# Reading the interface between a minibinder and an aspartate kinase

Our starting design is a 67-residue minibinder that lays two helices across strands and loops of an aspartate kinase from Candidatus Marinimicrobia.

Starting design: SSRLSGELFSVHQEADAAIENAETESKEEQYEDALFAFVNEYQELEGEGRLQLIETLRQSLAAIEAQ

Target, possibly one domain of the enzyme: MKERVGGILIEEELMFILLLSGRDEPDWAGAILSKFAAQGLGVNFISETPDANGGANMSVAVKLEDEYSLQAALDEIQELYGNIIIRKIHPTCLITVYGPHFKERQGLAARAFRTLGLHGINILGISTSISSITCVLHQNQLANAQAALREVFELP

Here is the predicted structure of the unmutated complex.
């Protein structure tokens, strides 16, 4: 049985950036995000988790305007956090499913993610909010991901 | 455009915050309705129309808050 949703938005041609083994300082995420903002790079996905060694990992997605702006931001981040490991994945996309009361619809996110997995779609990043479920994917899997999600969600 | 993508992310976070902090169930529903109407209209627009729609959503969130 499909779940009714408020809509789906897709953003393509994104760079997905992994910032690994950062320090678990109160302001490190803000400092990193400030470097992206200073170069005019709009961040459209953010996730942060602690790592196993007392540090932290962060992932972000940005729409790339030019290679220089991104590299300038990353160089400053590397200088600020000398031990950080930066990995880039491109091209990627975001699929965001919007709906009412997503926090209260238990298992909906798991069902969507399992369906993507059953279709062989590798999810690079996941974010949920009160109104949405977001997946970061390799862009070459976008068409397959849209088809798979239509098995779970009924669009308006 | 990177500006458009960043603005979309920003307004979505603003809407989520409004929904989470809504003083009444009526305001919560109004915020959600505004967001979903925005999402559906956004798909039908391009470029500057999308930026204008983002600003319209911001104005709607503010109007609901002021009730």
């Amino acid at each position: 049985m499909k779940e009714r949703v408020g809509g789906i938005l897709i953003e393509e041609e994104l760079m997905f950036i992994l910032l690994l083994s950062g320090r678990d300082e109160p302001d490190w995420a803000g400092a990193i995000l400030s470097k992206f903002a200073a170069q005019g790079l709009g961040v459209n996905f953010i996730s942060e988790t602690p790592d196993a060694n007392g540090g932290a990992n962060m992932s972000v997605a940005v729409k790339l305007e030019d290679e220089y702006s991104l590299q300038a931001a990353l160089d400053e981040i590397q200088e600020l956090y000398g031990n950080i490991i930066i990995r880039k994945i491109h091209p990627t996309c975001l699929i965001t499913v919007y709906g009412p009361h997503f926090k209260e619809r238990q298992g909906l996110a798991a069902r969507a993610f399992r369906t993507l997995g059953l279709h062989g779609i590798n999810i690079l990043g996941i974010s949920t909010s009160i109104s949405s479920i977001t997946c970061v994917l390799h862009q070459n899997q976008l068409a397959n991901a849209q088809a798979a999600l239509r098995e779970v969600f009924e669009l308006p | 455009s990177s500006r458009l993508s960043g603005e979309l992310f920003s307004v979505h976070q603003e809407a989520d915050a409004a929904i989470e902090n809504a003083e009444t169930e009526s305001k919560e529903e109004q915020y959600e309705d505004a967001l979903f109407a925005f999402v559906n209209e956004y798909q039908e627009l391009e470029g500057e129309g999308r930026l204008q729609l983002i600003e319209t959503l911001r104005q709607s969130l503010a109007a609901i808050e002021a009730q």

Every structure and binding outcome here is a computed prediction, with nothing measured in an assay.

On the binder's first helix, Phe9 rests on target residues Val43 to Ile46, while His12, Asp16, Ile19 and Glu20 line up along the target's Ser129 to Ser131. On the second, Leu35, Phe36 and Val39 gather around target Tyr98. Each design is compared with the reference, the best sequence so far.

## 1. Isoleucine 19 to threonine

Does the binder gain or lose affinity when we change isoleucine 19 to threonine?

Prediction: It loses a great deal of affinity.

Ile19 lies against target Ile130, and with threonine the binder cannot be placed reliably. A smaller, more polar side chain probably covers that hydrophobic loop residue poorly.

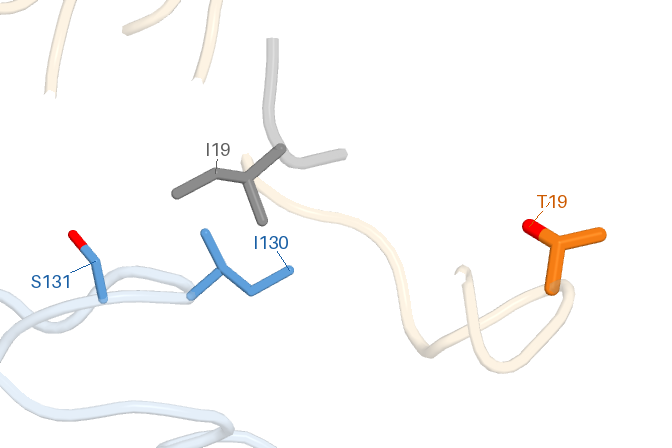
Isoleucine 19 (gray) to threonine (orange), overlaid on the reference pose beside target Ile130 and Ser131 (blue). Dashes in these pictures mark polar contacts in a single prediction; the text counts only contacts that most of the models share.

## 2. Glutamate 20 to methionine

Would glutamate 20 to methionine be worth keeping?

Prediction: Not especially; binding barely changes.

Glu20 also leans on target Ile130, whereas methionine only grazes it. That contact seems to matter little, and the starting design remains the reference.

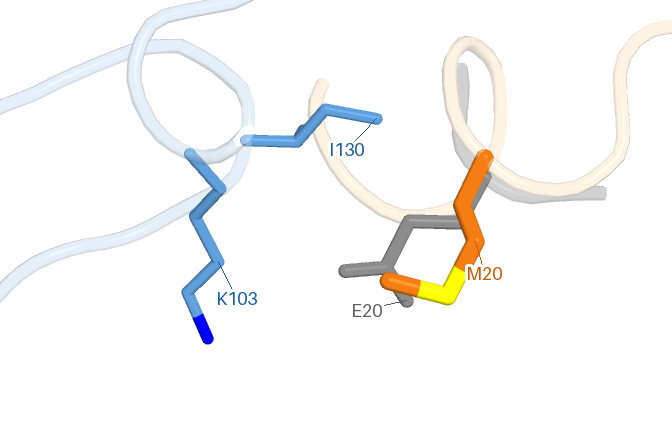
Glutamate 20 to methionine, near target Lys103 and Ile130.

## 3. Asparagine 40 to glutamine

Does asparagine 40 to glutamine, on the second helix, weaken the interaction?

Prediction: No, the interaction tightens.

Both amides hydrogen-bond to the backbone of target Gly6, but the longer glutamine also reaches target Pro156. That packing may outweigh a hydrogen bond lost between binder Ser5 and target Asn44. Gln40 enters the reference.

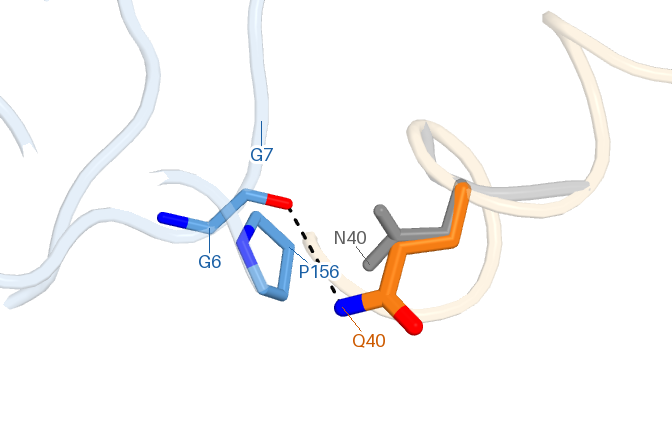
Asparagine 40 to glutamine, with target Gly6, Gly7 and Pro156.

## 4. Valine 39 to methionine

Does valine 39 to methionine improve recognition of the target?

Prediction: No, recognition worsens.

Valine nestles among target Gly7, Leu9 and Tyr98. Methionine loses Gly7, and binder His12 and Leu35 come away from Tyr98. Despite new contacts elsewhere, the longer chain appears to disturb a close fit.

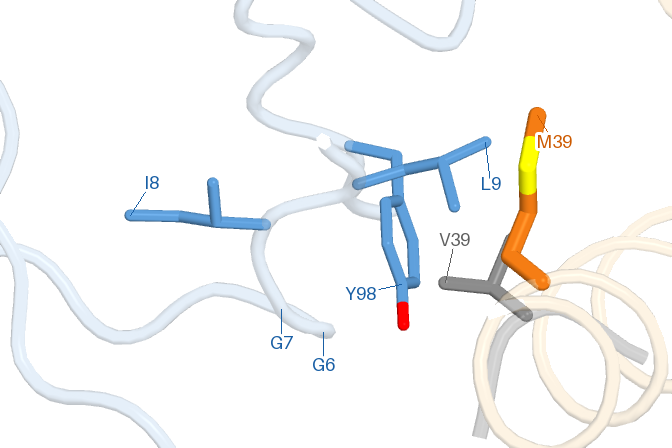
Valine 39 to methionine, among target Gly7, Leu9 and Tyr98.

## 5. Histidine 12 to methionine

Would histidine 12 to methionine hurt how this binder sticks?

Prediction: Yes, it is expected to hurt badly.

Methionine preserves histidine's contact with target Tyr98 but gives up its hydrogen bond to Ser131. Binder Glu20 also leaves target Ile130. Packing alone seems insufficient at position 12.

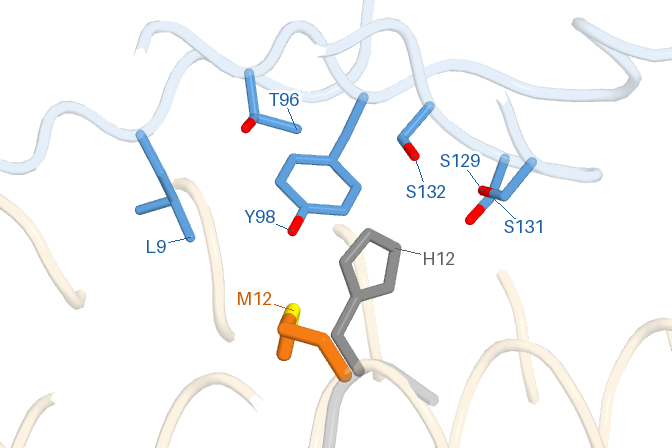
Histidine 12 to methionine, beside target Tyr98 and Ser131.

## 6. Valine 39 to tyrosine

How does valine 39 to tyrosine alter recognition?

Prediction: Recognition worsens sharply.

No dependable bound arrangement emerges, so we have no new contacts to read. Taken with the methionine result, this suggests that valine's niche by target Gly7, Leu9 and Tyr98 is too tight for large side chains.

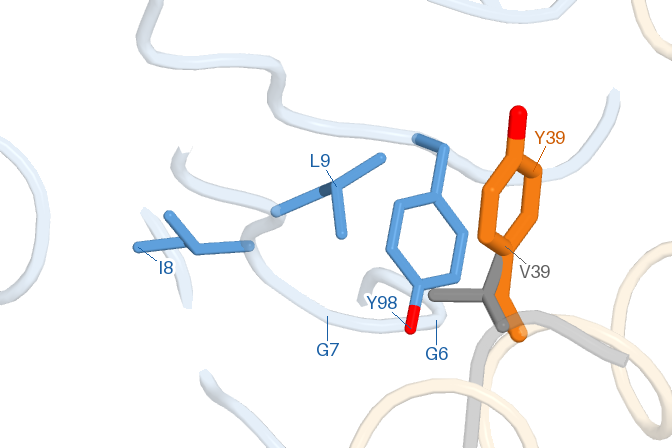
Valine 39 to tyrosine, with target Gly7, Leu9 and Tyr98.

## 7. Glutamate 28 to lysine

Is affinity gained or lost on changing glutamate 28 to lysine?

Prediction: Neither; affinity is about the same.

Glu28, on the second helix, merely brushes target His101. Lysine forms a salt bridge with target Glu104, and binder Glu20 pairs with target Lys103. Such peripheral charge pairs may barely repay the cost of shedding water. The reference keeps Glu28.

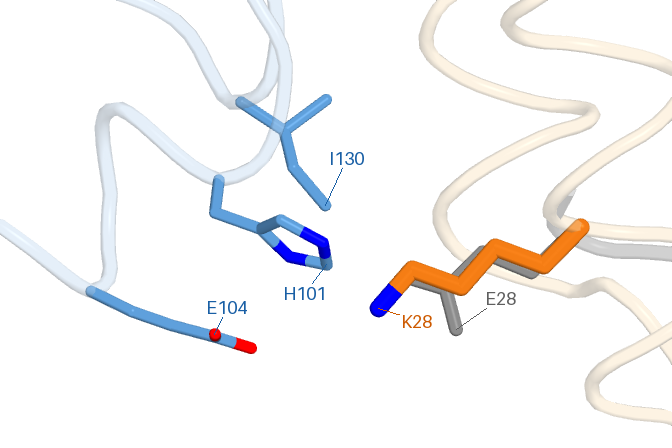
Glutamate 28 to lysine, near target His101 and Glu104.

## 8. Histidine 12 to tyrosine

Is histidine 12 to tyrosine a mutation worth adopting?

Prediction: No, binding declines steeply.

Tyrosine still meets target Tyr98, and hydrogen-bonds to Ser129 and Ser132 in place of Ser131. Binder Asp16 loses its packing against target Ile130. The larger ring may crowd this loop, though the contacts do not explain so large a decline.

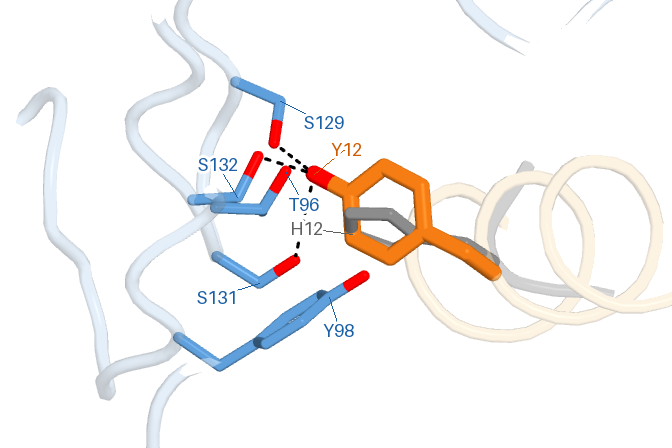
Histidine 12 to tyrosine, beside target Tyr98, Ser129 and Ser132.

## 9. Leucine 35 to tyrosine

Does leucine 35 to tyrosine loosen the binder's hold?

Prediction: Yes, it weakens the interaction severely.

Leu35 sits against target Tyr98, and the variant's position on the target is uncertain. A rigid ring tipped with a hydroxyl plausibly cannot fit where leucine does.

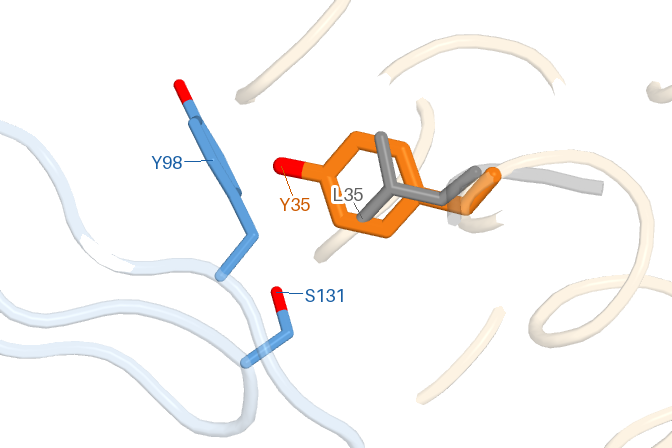
Leucine 35 to tyrosine, near target Tyr98 and Ser131.

## 10. Isoleucine 19 to asparagine

Does isoleucine 19 to asparagine confer better recognition?

Prediction: No, recognition is far worse.

As with threonine, the modelled complex is too uncertain to interpret. Both results suggest that target Ile130 prefers the nonpolar partner it has in Ile19.

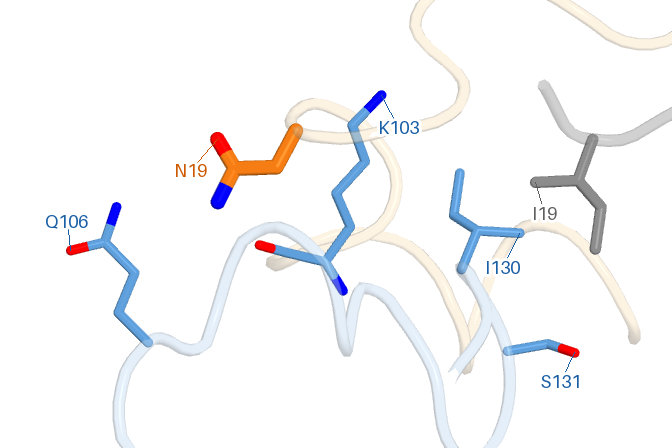
Isoleucine 19 to asparagine, overlaid on the reference pose near target Lys103, Gln106 and Ile130.

## 11. Histidine 12 to lysine

Would histidine 12 to lysine harm binding?

Prediction: No, it likely has no real effect.

Lysine stays against target Tyr98 and trades the Ser131 hydrogen bond for bonds to Ser129 and Ser132. Tyrosine finds those same partners, so lysine's slim shape or its charge may be why it is tolerated. The reference is unchanged.

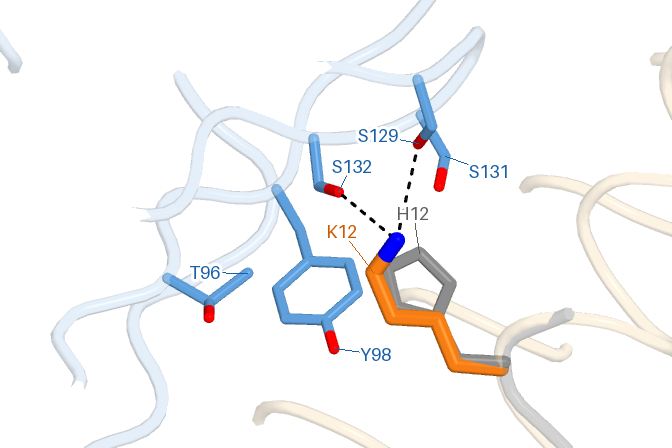
Histidine 12 to lysine, with target Tyr98, Ser129 and Ser132.

## 12. Aspartate 16 to leucine

What does aspartate 16 to leucine do to recognition?

Prediction: Recognition worsens.

Asp16 hydrogen-bonds to target Ser129 and Ser131 and touches Ile130. Leucine simply rests against Ser131 and Ser132, and binder His12 loses its own bond to Ser131. These serines apparently favor a polar partner.

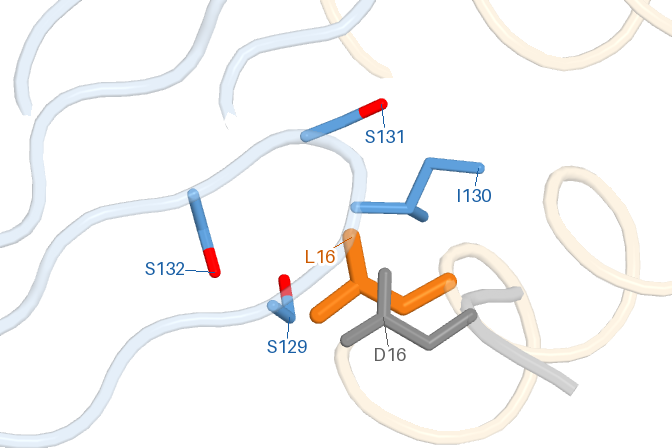
Aspartate 16 to leucine, along target Ser129 to Ser132.

## 13. Histidine 12 to arginine

Does the histidine 12 to arginine design gain or lose affinity?

Prediction: It gains affinity.

Arginine gives up the bond to target Ser131 but lies along Leu9, forms a salt bridge with Glu11, and hydrogen-bonds to Tyr98 and Thr134. Lysine makes no such bridge, so arginine's reach and broad charged tip probably matter. Arg12 joins Gln40 in the reference.

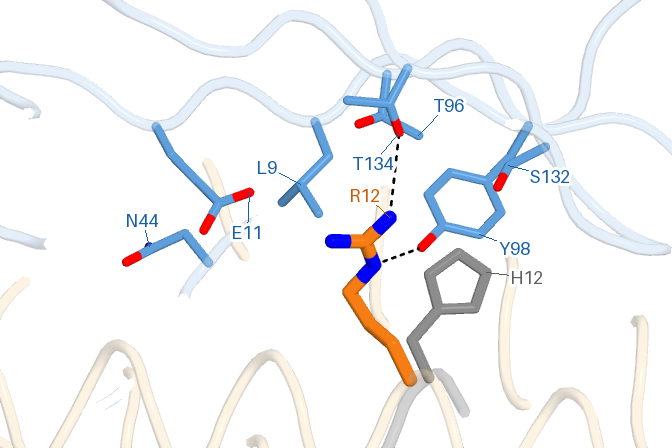
Histidine 12 to arginine, among target Leu9, Glu11, Tyr98 and Thr134.

## 14. Isoleucine 19 to threonine, with Arg12 and Gln40

Would isoleucine 19 to threonine be worth keeping in this background?

Prediction: No, binding declines.

Threonine maintains the contact with target Ile130, but binder Asp16 loses both its packing there and its bond to target Ser131. The penalty is milder than before, perhaps because Arg12 and Gln40 together steady the complex.

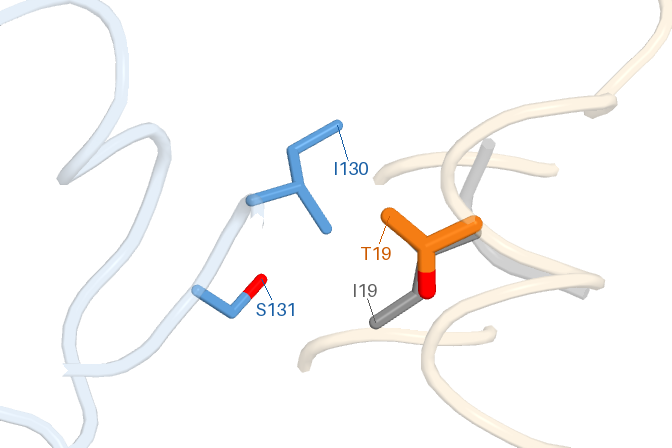
Isoleucine 19 to threonine, beside target Ile130 and Ser131.

## 15. Glutamate 32 to tyrosine

Does glutamate 32 to tyrosine, on the second helix, weaken the interaction?

Prediction: No, the interaction strengthens.

Glu32 touches target Pro100 and hydrogen-bonds to the His101 backbone. Tyrosine does the same, adds packing against His101 and Ser131, and bonds to the Ile130 backbone. Spanning both target loops likely explains the gain, and Tyr32 is carried forward.

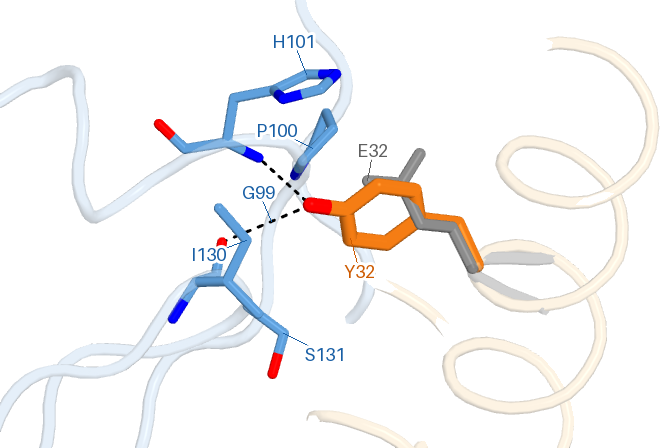
Glutamate 32 to tyrosine, with target Pro100, His101, Ile130 and Ser131.

## 16. Arginine 12 to leucine

Does arginine 12 to leucine improve recognition?

Prediction: No, recognition is poorer.

Leucine contacts target Leu9 and Tyr98, but its side chain offers neither the salt bridge to Glu11 nor the hydrogen bond to Tyr98. This again points to the value of arginine's charged end.

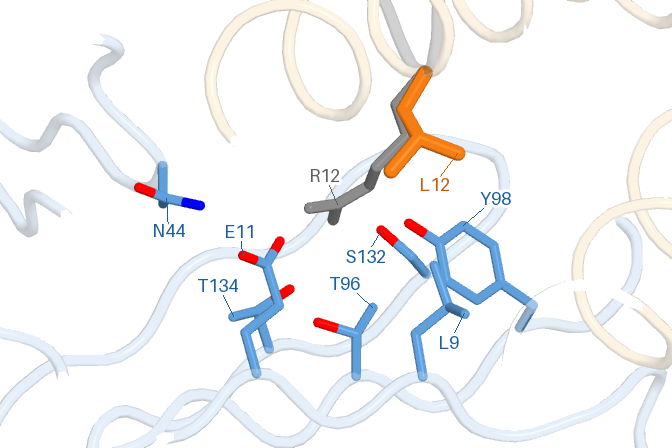
Arginine 12 to leucine, near target Leu9, Glu11 and Tyr98.

## What this target wants from a binder

The best design combines histidine 12 to arginine, glutamate 32 to tyrosine and asparagine 40 to glutamine. Its interface is modelled with confidence, and it is predicted to bind far better than the starting design.

Final design: SSRLSGELFSVRQEADAAIENAETESKEEQYYDALFAFVQEYQELEGEGRLQLIETLRQSLAAIEAQ

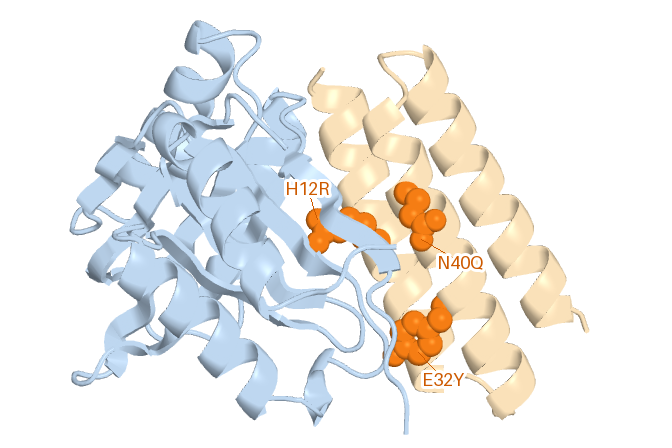
The final complex, with the target pale blue, the binder pale orange and the mutated side chains as orange spheres.

The predictions favor closely fitted aliphatic side chains on the binder: Ile19 against target Ile130, Leu35 against Tyr98, and Val39 among Gly7, Leu9 and Tyr98. The binder's Phe9 and Phe36 also pack into the interface, though no mutation tests them.

Around these, they favor polar groups that reach particular target partners: Arg12 to Glu11 and Tyr98, Asp16 to Ser129 and Ser131, Tyr32 to the His101 and Ile130 backbones, and Gln40 to Gly6 and Pro156.

They argue against small polar residues at binder position 19, extra bulk at 35 or 39, leucine at 16, and tyrosine or nonpolar side chains at 12. Positions 20 and 28 tolerate the mutations tried, with no predicted benefit even from new salt bridges.